Q: The target is methylated-DNA--[protein]-cysteine S-methyltransferase from Methanomicrobia: MDESETFQEAVLKLVMRIPKGRVTTYGSIATEIKGSVHAARAVGQALARNPRPGVIPCHRVVRSDGDVGGYSRGIAKKIELLRAEGIEIEGRRVKNINEVLFQFSSFSSVETG

The starting design is an 83-residue minibinder: SLMEMLRKLFSEDDKEDILNILYWALAELEEAEENADSDKAEEIEEIKDIHDEAIEIVSNDGDNEEYKRLINEAMRKLEELEQ

Predicted starting complex, target first:
Amino acid sequence: MDESETFQEAVLKLVMRIPKGRVTTYGSIATEIKGSVHAARAVGQALARNPRPGVIPCHRVVRSDGDVGGYSRGIAKKIELLRAEGIEIEGRRVKNINEVLFQFSSFSSVETG
Amino acid sequence: SLMEMLRKLFSEDDKEDILNILYWALAELEEAEENADSDKAEEIEEIKDIHDEAIEIVSNDGDNEEYKRLINEAMRKLEELEQ
Repeated sequence: MDESETFQEAVLKLVMRIPKGRVTTYGSIATEIKGSVHAARAVGQALARNPRPGVIPCHRVVRSDGDVGGYSRGIAKKIELLRAEGIEIEGRRVKNINEVLFQFSSFSSVETG
Repeated sequence: SLMEMLRKLFSEDDKEDILNILYWALAELEEAEENADSDKAEEIEEIKDIHDEAIEIVSNDGDNEEYKRLINEAMRKLEELEQ
């Protein structure tokens, strides 16, 4: 089999890297996979079909404007999980998202290459 | 290309391989929509909605002929946009 990773595998692998107490955005994941924030809808589709939502923390993926976005177990549950991790949420929005934003260290050129 | 990706779908029998094609196609459609004028962008949005529906059918082990009909429609619409 080719060694290429599927789109969903790439998405979920990045999600596994988000620490408890931090969030990232659909656009940030899209940038890591495709180099463009304009694949955020495809990322959302892959996250909606996360086979292990209790293990793979897709609740830590939110919209860039701070809106928590959707969750397979419902938005109320997503907010509950985020608050349990110490993230402040007002209404449907992560308060002060820049303070909890996890950014991937994306370096496409390898110095040892 | 997007059209080549979608053509591969009809030779795939594995659910995860089919979903992978649909996710990548959707990602390509999102980028294409951003670069299109307003009329083309509106048509691309319809094509993205078709992909959303196809993903739903495939992921729920739905009717294979139904999602294939949807993707044929999407491909026809894409061909029209390229003219």

Where do they meet?

A: The binder's second and third helices lie against the target's helical residues Phe7, Gln8, Ile33, Lys34, Ala40, Arg41, Ala42, Gln45, Ala46 and Arg49, and its loop residues Thr6, His38 and Ala39. All structures and binding changes here are computed, not measured.

Q: With alanine in place of the binder's Ile55 and phenylalanine in place of Ser59, how well does it bind?

A: Probably far less well. In the third helix, Ile55 rests against target Gln45 and Arg49, and Ser59 hydrogen-bonds to that arginine. The candidate has no reliable placement on the target, and neither mutation can be blamed alone.

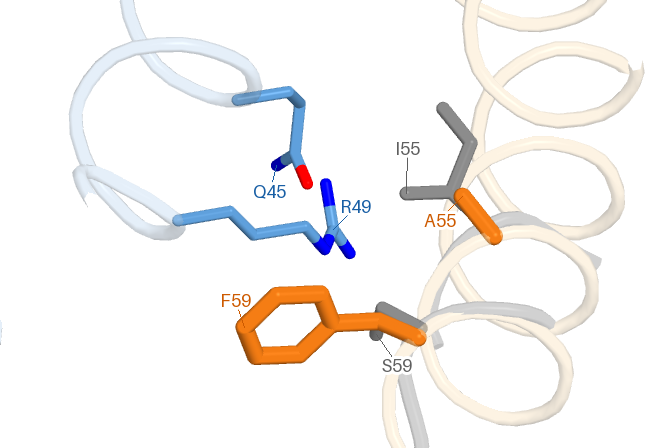
Alanine in place of Ile55 and phenylalanine in place of Ser59 near target Gln45 and Arg49, with old side chains gray, new ones orange and target residues blue. Each close-up shows one of several predicted models, with close polar atoms joined by dashes; the description keeps to bonds found in a majority of the models.

Q: Do aspartate in place of Glu28 and methionine in place of Ala54 strengthen or weaken binding?

A: They are predicted to strengthen it, and this becomes the working design. In the second helix, the shorter Asp28 keeps the salt bridge to target Lys34 but loses the packing against it. Position 54 has no steady target contact either way, so the contacts don't explain the gain.

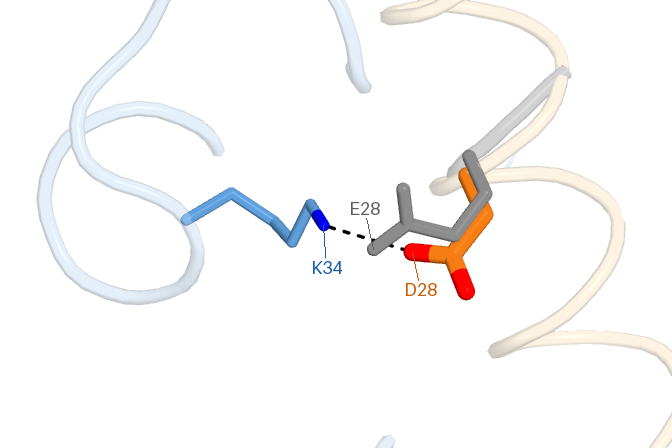
Aspartate in place of Glu28, beside target Lys34.

Q: Do threonine in place of Glu30 and methionine in place of Ile55 do anything to binding?

A: Yes, they greatly weaken predicted binding, leaving no dependable pose. Glu30, in the second helix, nestles against target His38, Ala39 and Arg41 and hydrogen-bonds to the backbone of Ala40, Arg41 and Ala42. Threonine is probably too short to do that, though disturbing Ile55 may contribute too.

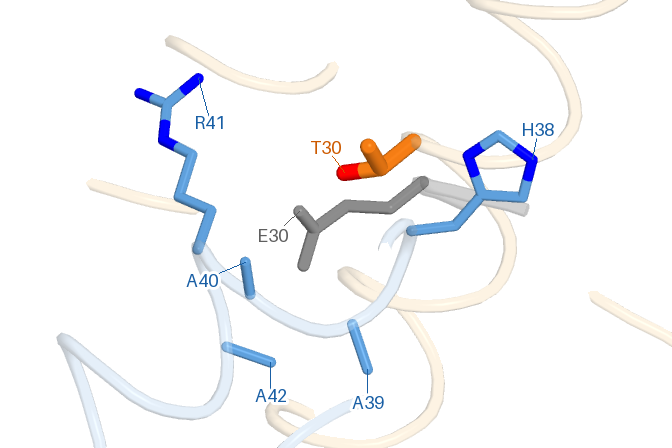
Threonine in place of Glu30, beside target His38 through Ala42.

Q: Does phenylalanine in place of Glu30 compromise binding relative to the working design?

A: Yes, severely in the prediction, and the binder's placement becomes uncertain. Glutamate's carboxylate appears to cap the start of a target helix, where backbone NH groups need partners. An aromatic ring cannot replace those hydrogen bonds.

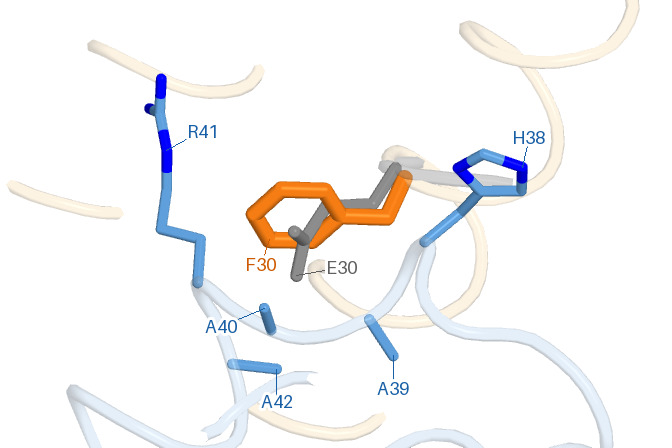
Phenylalanine in place of Glu30, laid onto the earlier design's pose beside target His38 through Ala42.

Q: Give me a call on leucine in place of Glu30: keep, cut or indifferent?

A: Cut; predicted binding is far worse, with no convincing docked arrangement. Leucine is close to glutamate in size, which suggests that filling the space is not enough without the charged, hydrogen-bonding tip.

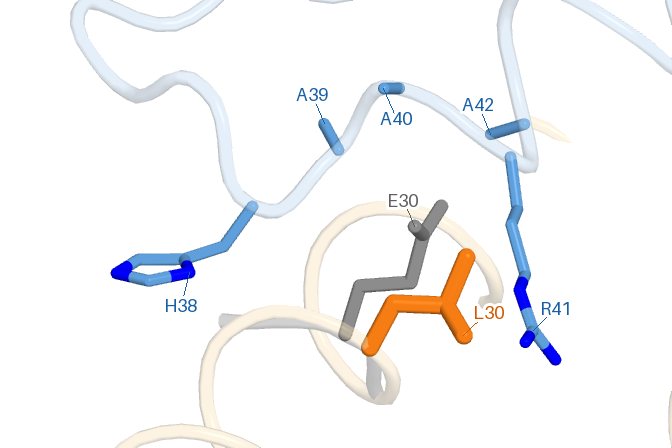
Leucine in place of Glu30, beside target His38 through Ala42.

Q: Can you tell me whether threonine in place of Ile55 damages the interface?

A: Yes, binding is expected to suffer badly, and no trustworthy pose emerges. Threonine is branched like isoleucine but smaller and polar, so it presumably covers the carbon stems of target Gln45 and Arg49 less well.

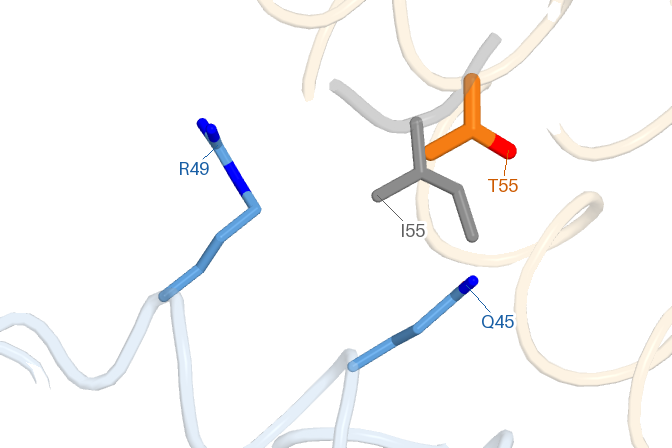
Threonine in place of Ile55, beside target Gln45 and Arg49.

Q: After tyrosine in place of both Asn20 and Asp52, how well does the candidate bind?

A: Probably far less well, and it cannot be placed reliably. Asn20 touches target Thr6 and hydrogen-bonds to the backbone of Phe7, while Asp52 forms a salt bridge with target Arg41 and a hydrogen bond with Gln45. Bulky, neutral rings could disrupt either site.

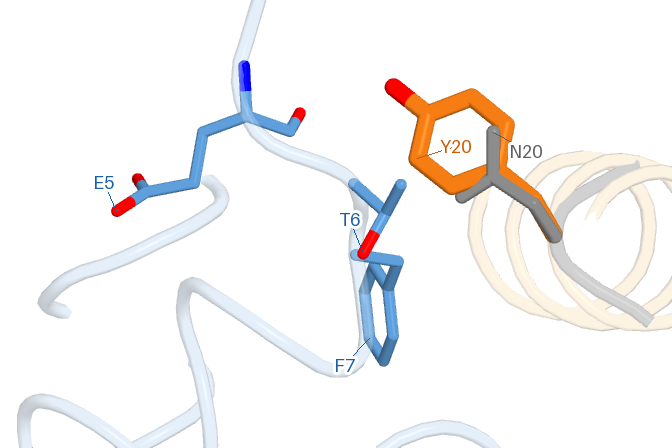
Tyrosine in place of Asn20, laid onto the earlier design's pose beside target Glu5, Thr6 and Phe7.

Q: Is binding stronger or weaker with tryptophan in place of Tyr23 and aspartate in place of Ser59?

A: It is predicted to be much weaker, with no settled pose. Tyr23 fits among target Phe7, Gln8, Gln45 and Ala46, where a larger ring may lack room. The mutation beside target Arg49 could also be responsible.

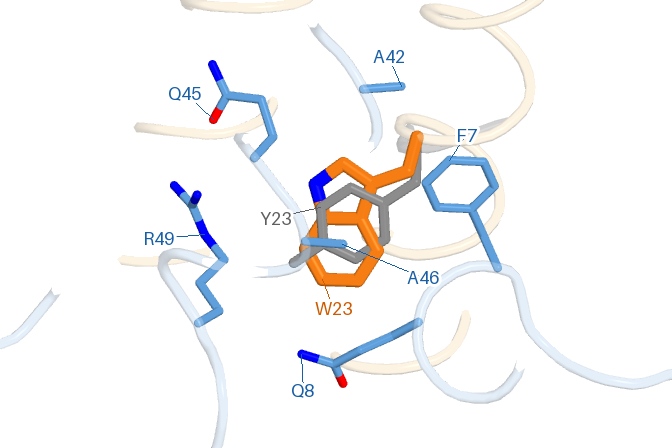
Tryptophan in place of Tyr23, among target Phe7, Gln8, Ala42, Gln45, Ala46 and Arg49.

Q: Does aspartate in place of both Glu30 and Glu34 make any difference?

A: Yes, it sharply weakens modelled binding. Asp30 still hydrogen-bonds to the target backbone at Arg41 and Ala42 but no longer at Ala40. Asp34 stays against target His38 and adds a hydrogen bond to it. With charge unchanged, glutamate's reach at position 30 may matter, although this pair doesn't isolate it.

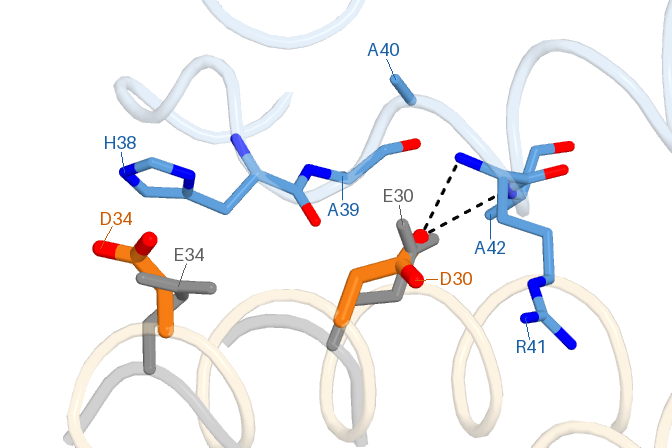
Aspartate in place of Glu30 and Glu34, beside target His38 through Ala42.

Q: Do threonine in place of Leu26 and methionine in place of Glu30 compromise binding?

A: Yes, the predicted loss is large, and the pose is unresolved. Leu26 lies against target Arg41, Ala42 and Gln45, and threonine offers less nonpolar surface. Methionine has glutamate's length without its carboxylate, so either mutation could hurt.

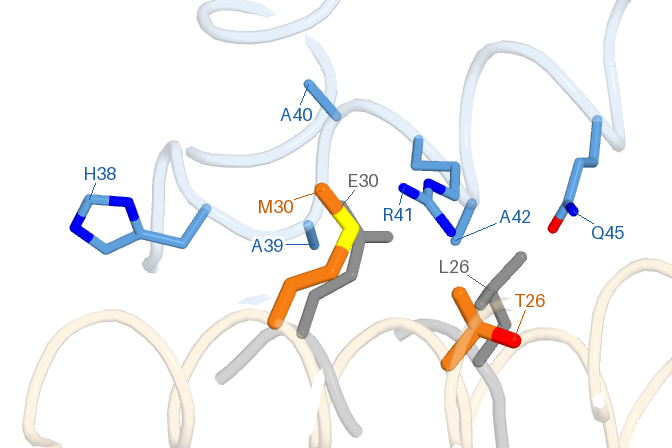
Threonine in place of Leu26 and methionine in place of Glu30, near target His38 through Ala42 and Gln45.

Q: What's the call on alanine in place of both Glu34 and Ser59?

A: Keep; predicted binding improves, and both join the working design. Ala34 still touches target His38, and Ala59 stays against target Arg49 without serine's hydrogen bond. No new contact explains the gain, though alanine's preference for helices may help.

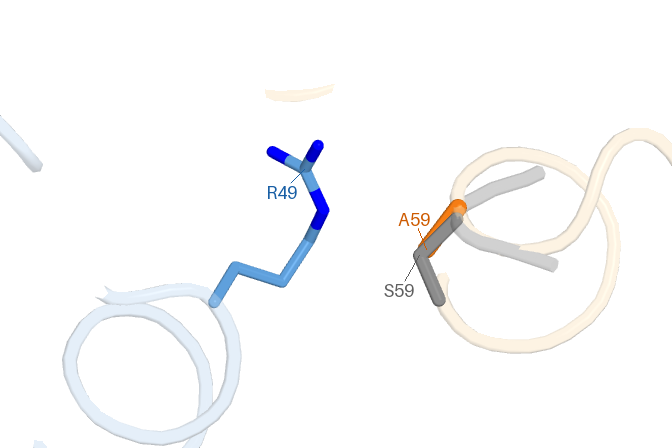
Alanine in place of Ser59, beside target Arg49.

Q: Would alanine in place of both Leu26 and Glu45 damage the interface?

A: Yes, binding is expected to suffer greatly, with no credible placement. The mutations remove both the leucine lying against target Arg41 and Ala42 and a third-helix salt bridge to that same arginine. Their separate costs are unknown.

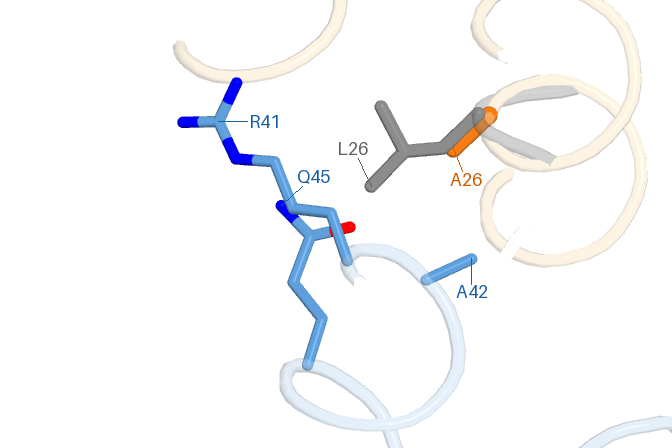
Alanine in place of Leu26, beside target Arg41, Ala42 and Gln45.

Q: How well does the binder do with methionine in place of Lys48?

A: Better, by prediction, so Met48 enters the working design. Lys48, in the third helix, leans on target Arg41, putting like charges together. Methionine keeps the contact and presumably relieves the repulsion. Binder Glu31 also gains a backbone-to-backbone hydrogen bond with target His38.

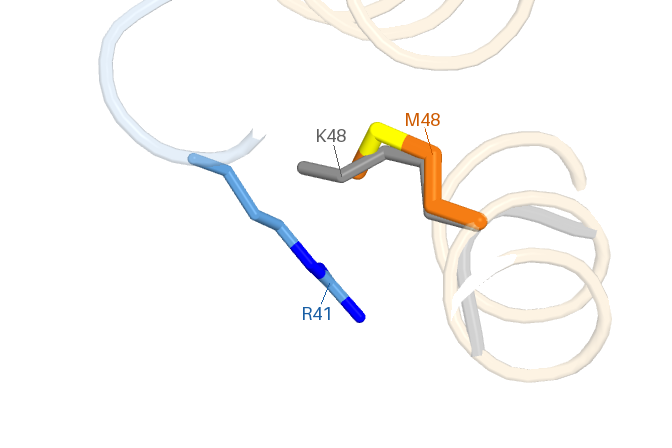
Methionine in place of Lys48, beside target Arg41.

Q: Do glutamate in place of Asp17 and isoleucine in place of Asn64 strengthen or weaken binding?

A: Neither; predicted binding stays about the same, and they are not carried forward. Neither original residue steadily touches the target. Ile64, in the fourth helix, still doesn't, while Glu17 comes near the like charge of target Asp2 without evident net cost.

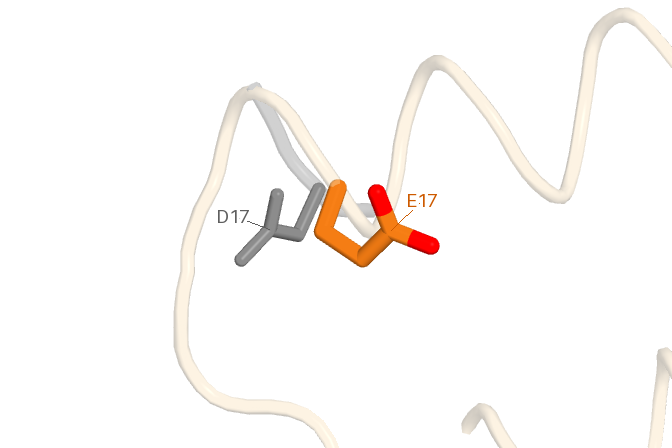
Glutamate in place of Asp17, with no target residue close enough to be drawn.

Q: Do glutamate in place of Asp52 and lysine in place of Glu56 affect binding at all?

A: Yes, they weaken predicted binding. Glu52 keeps the salt bridge to target Arg41 but loses the hydrogen bond to Gln45, and Lys56 gives up the bridge to target Arg49. That arginine loses contact with binder Ile55, now touching binder Leu19 and sitting near the like-charged Lys15. Binder Glu45 also loses its bridge to target Arg41, suggesting a wider disturbance of the charge network.

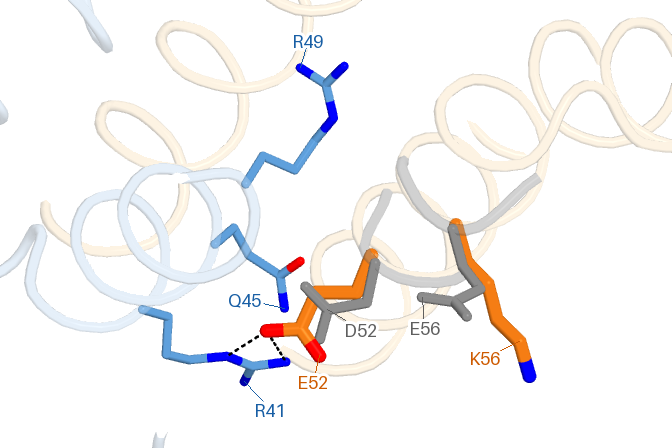
Glutamate in place of Asp52 and lysine in place of Glu56, near target Arg41, Gln45 and Arg49.

Q: Does phenylalanine in place of Glu31 compromise binding?

A: No, it is predicted to roughly match the working design, which keeps Glu31. The ring trades a salt bridge with target Lys34 for contact with target Ser36, perhaps an even exchange. The backbone bond to target His38 survives, although binder Glu30 loses its bond to target Ala42.

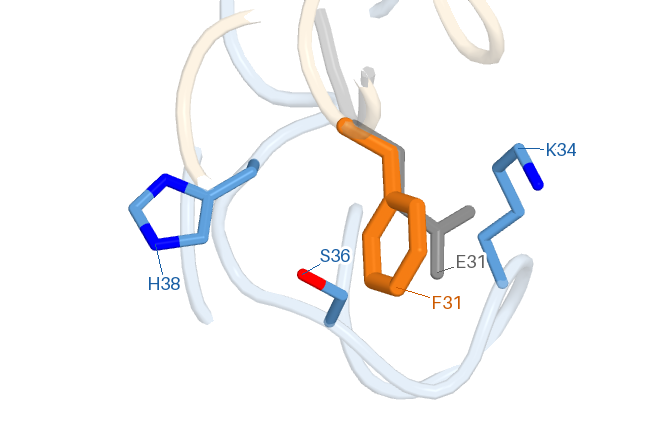
Phenylalanine in place of Glu31, near target Lys34, Ser36 and His38.

Q: Lysine in place of Met48 and serine in place of Ile55: keep, cut or indifferent?

A: Cut; computed binding is far worse, and the pose is unreliable. Lysine restores a positive charge beside target Arg41, and small, polar serine probably sacrifices the packing against target Gln45 and Arg49. Both may contribute.

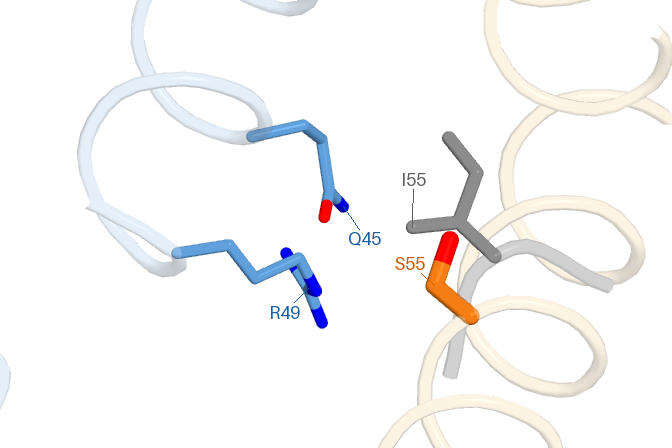
Serine in place of Ile55, laid onto the earlier design's pose beside target Gln45 and Arg49.

Q: Which design comes out best overall?

A: The one carrying Asp28, Ala34, Met48, Met54 and Ala59. It is predicted to bind far better than the start, with a confidently modelled interface.

Its sequence is: SLMEMLRKLFSEDDKEDILNILYWALADLEEAEANADSDKAEEIEEIMDIHDEMIEIVANDGDNEEYKRLINEAMRKLEELEQ

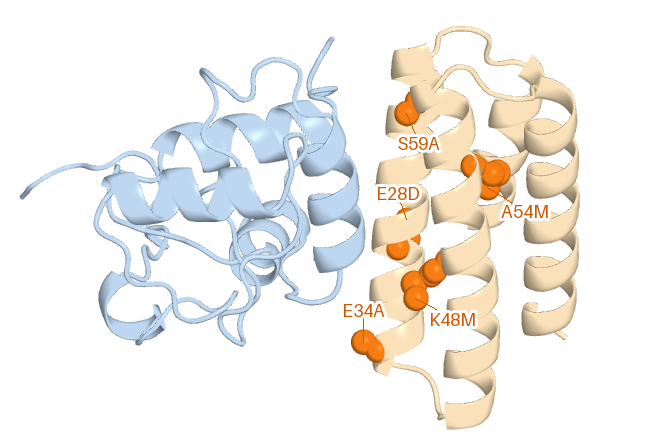
The final complex, with the target pale blue, the binder pale orange and side chains that differ from the start as orange spheres.

Q: So what does this target want from a binder?

A: The predictions favor glutamate at binder position 30, reaching the target backbone at Ala40 through Ala42, and isoleucine at 55, against target Gln45 and Arg49. Every candidate altering either fares far worse.

They also favor acidic partners for this positively charged site: Asp28 and the replaceable Glu31 for target Lys34; Glu45, Asp49 and Asp52 for target Arg41; and Glu56 for target Arg49. Neutral methionine suits position 48, and alanine suffices at 34 and 59. Binder Tyr23, Trp24 and Leu26 supply nonpolar packing and Asn20 a hydrogen bond to the target backbone, though none is mutated alone.

The predictions argue against lysine facing the target's arginines, a small polar residue at 55, and anything shorter or uncharged at 30.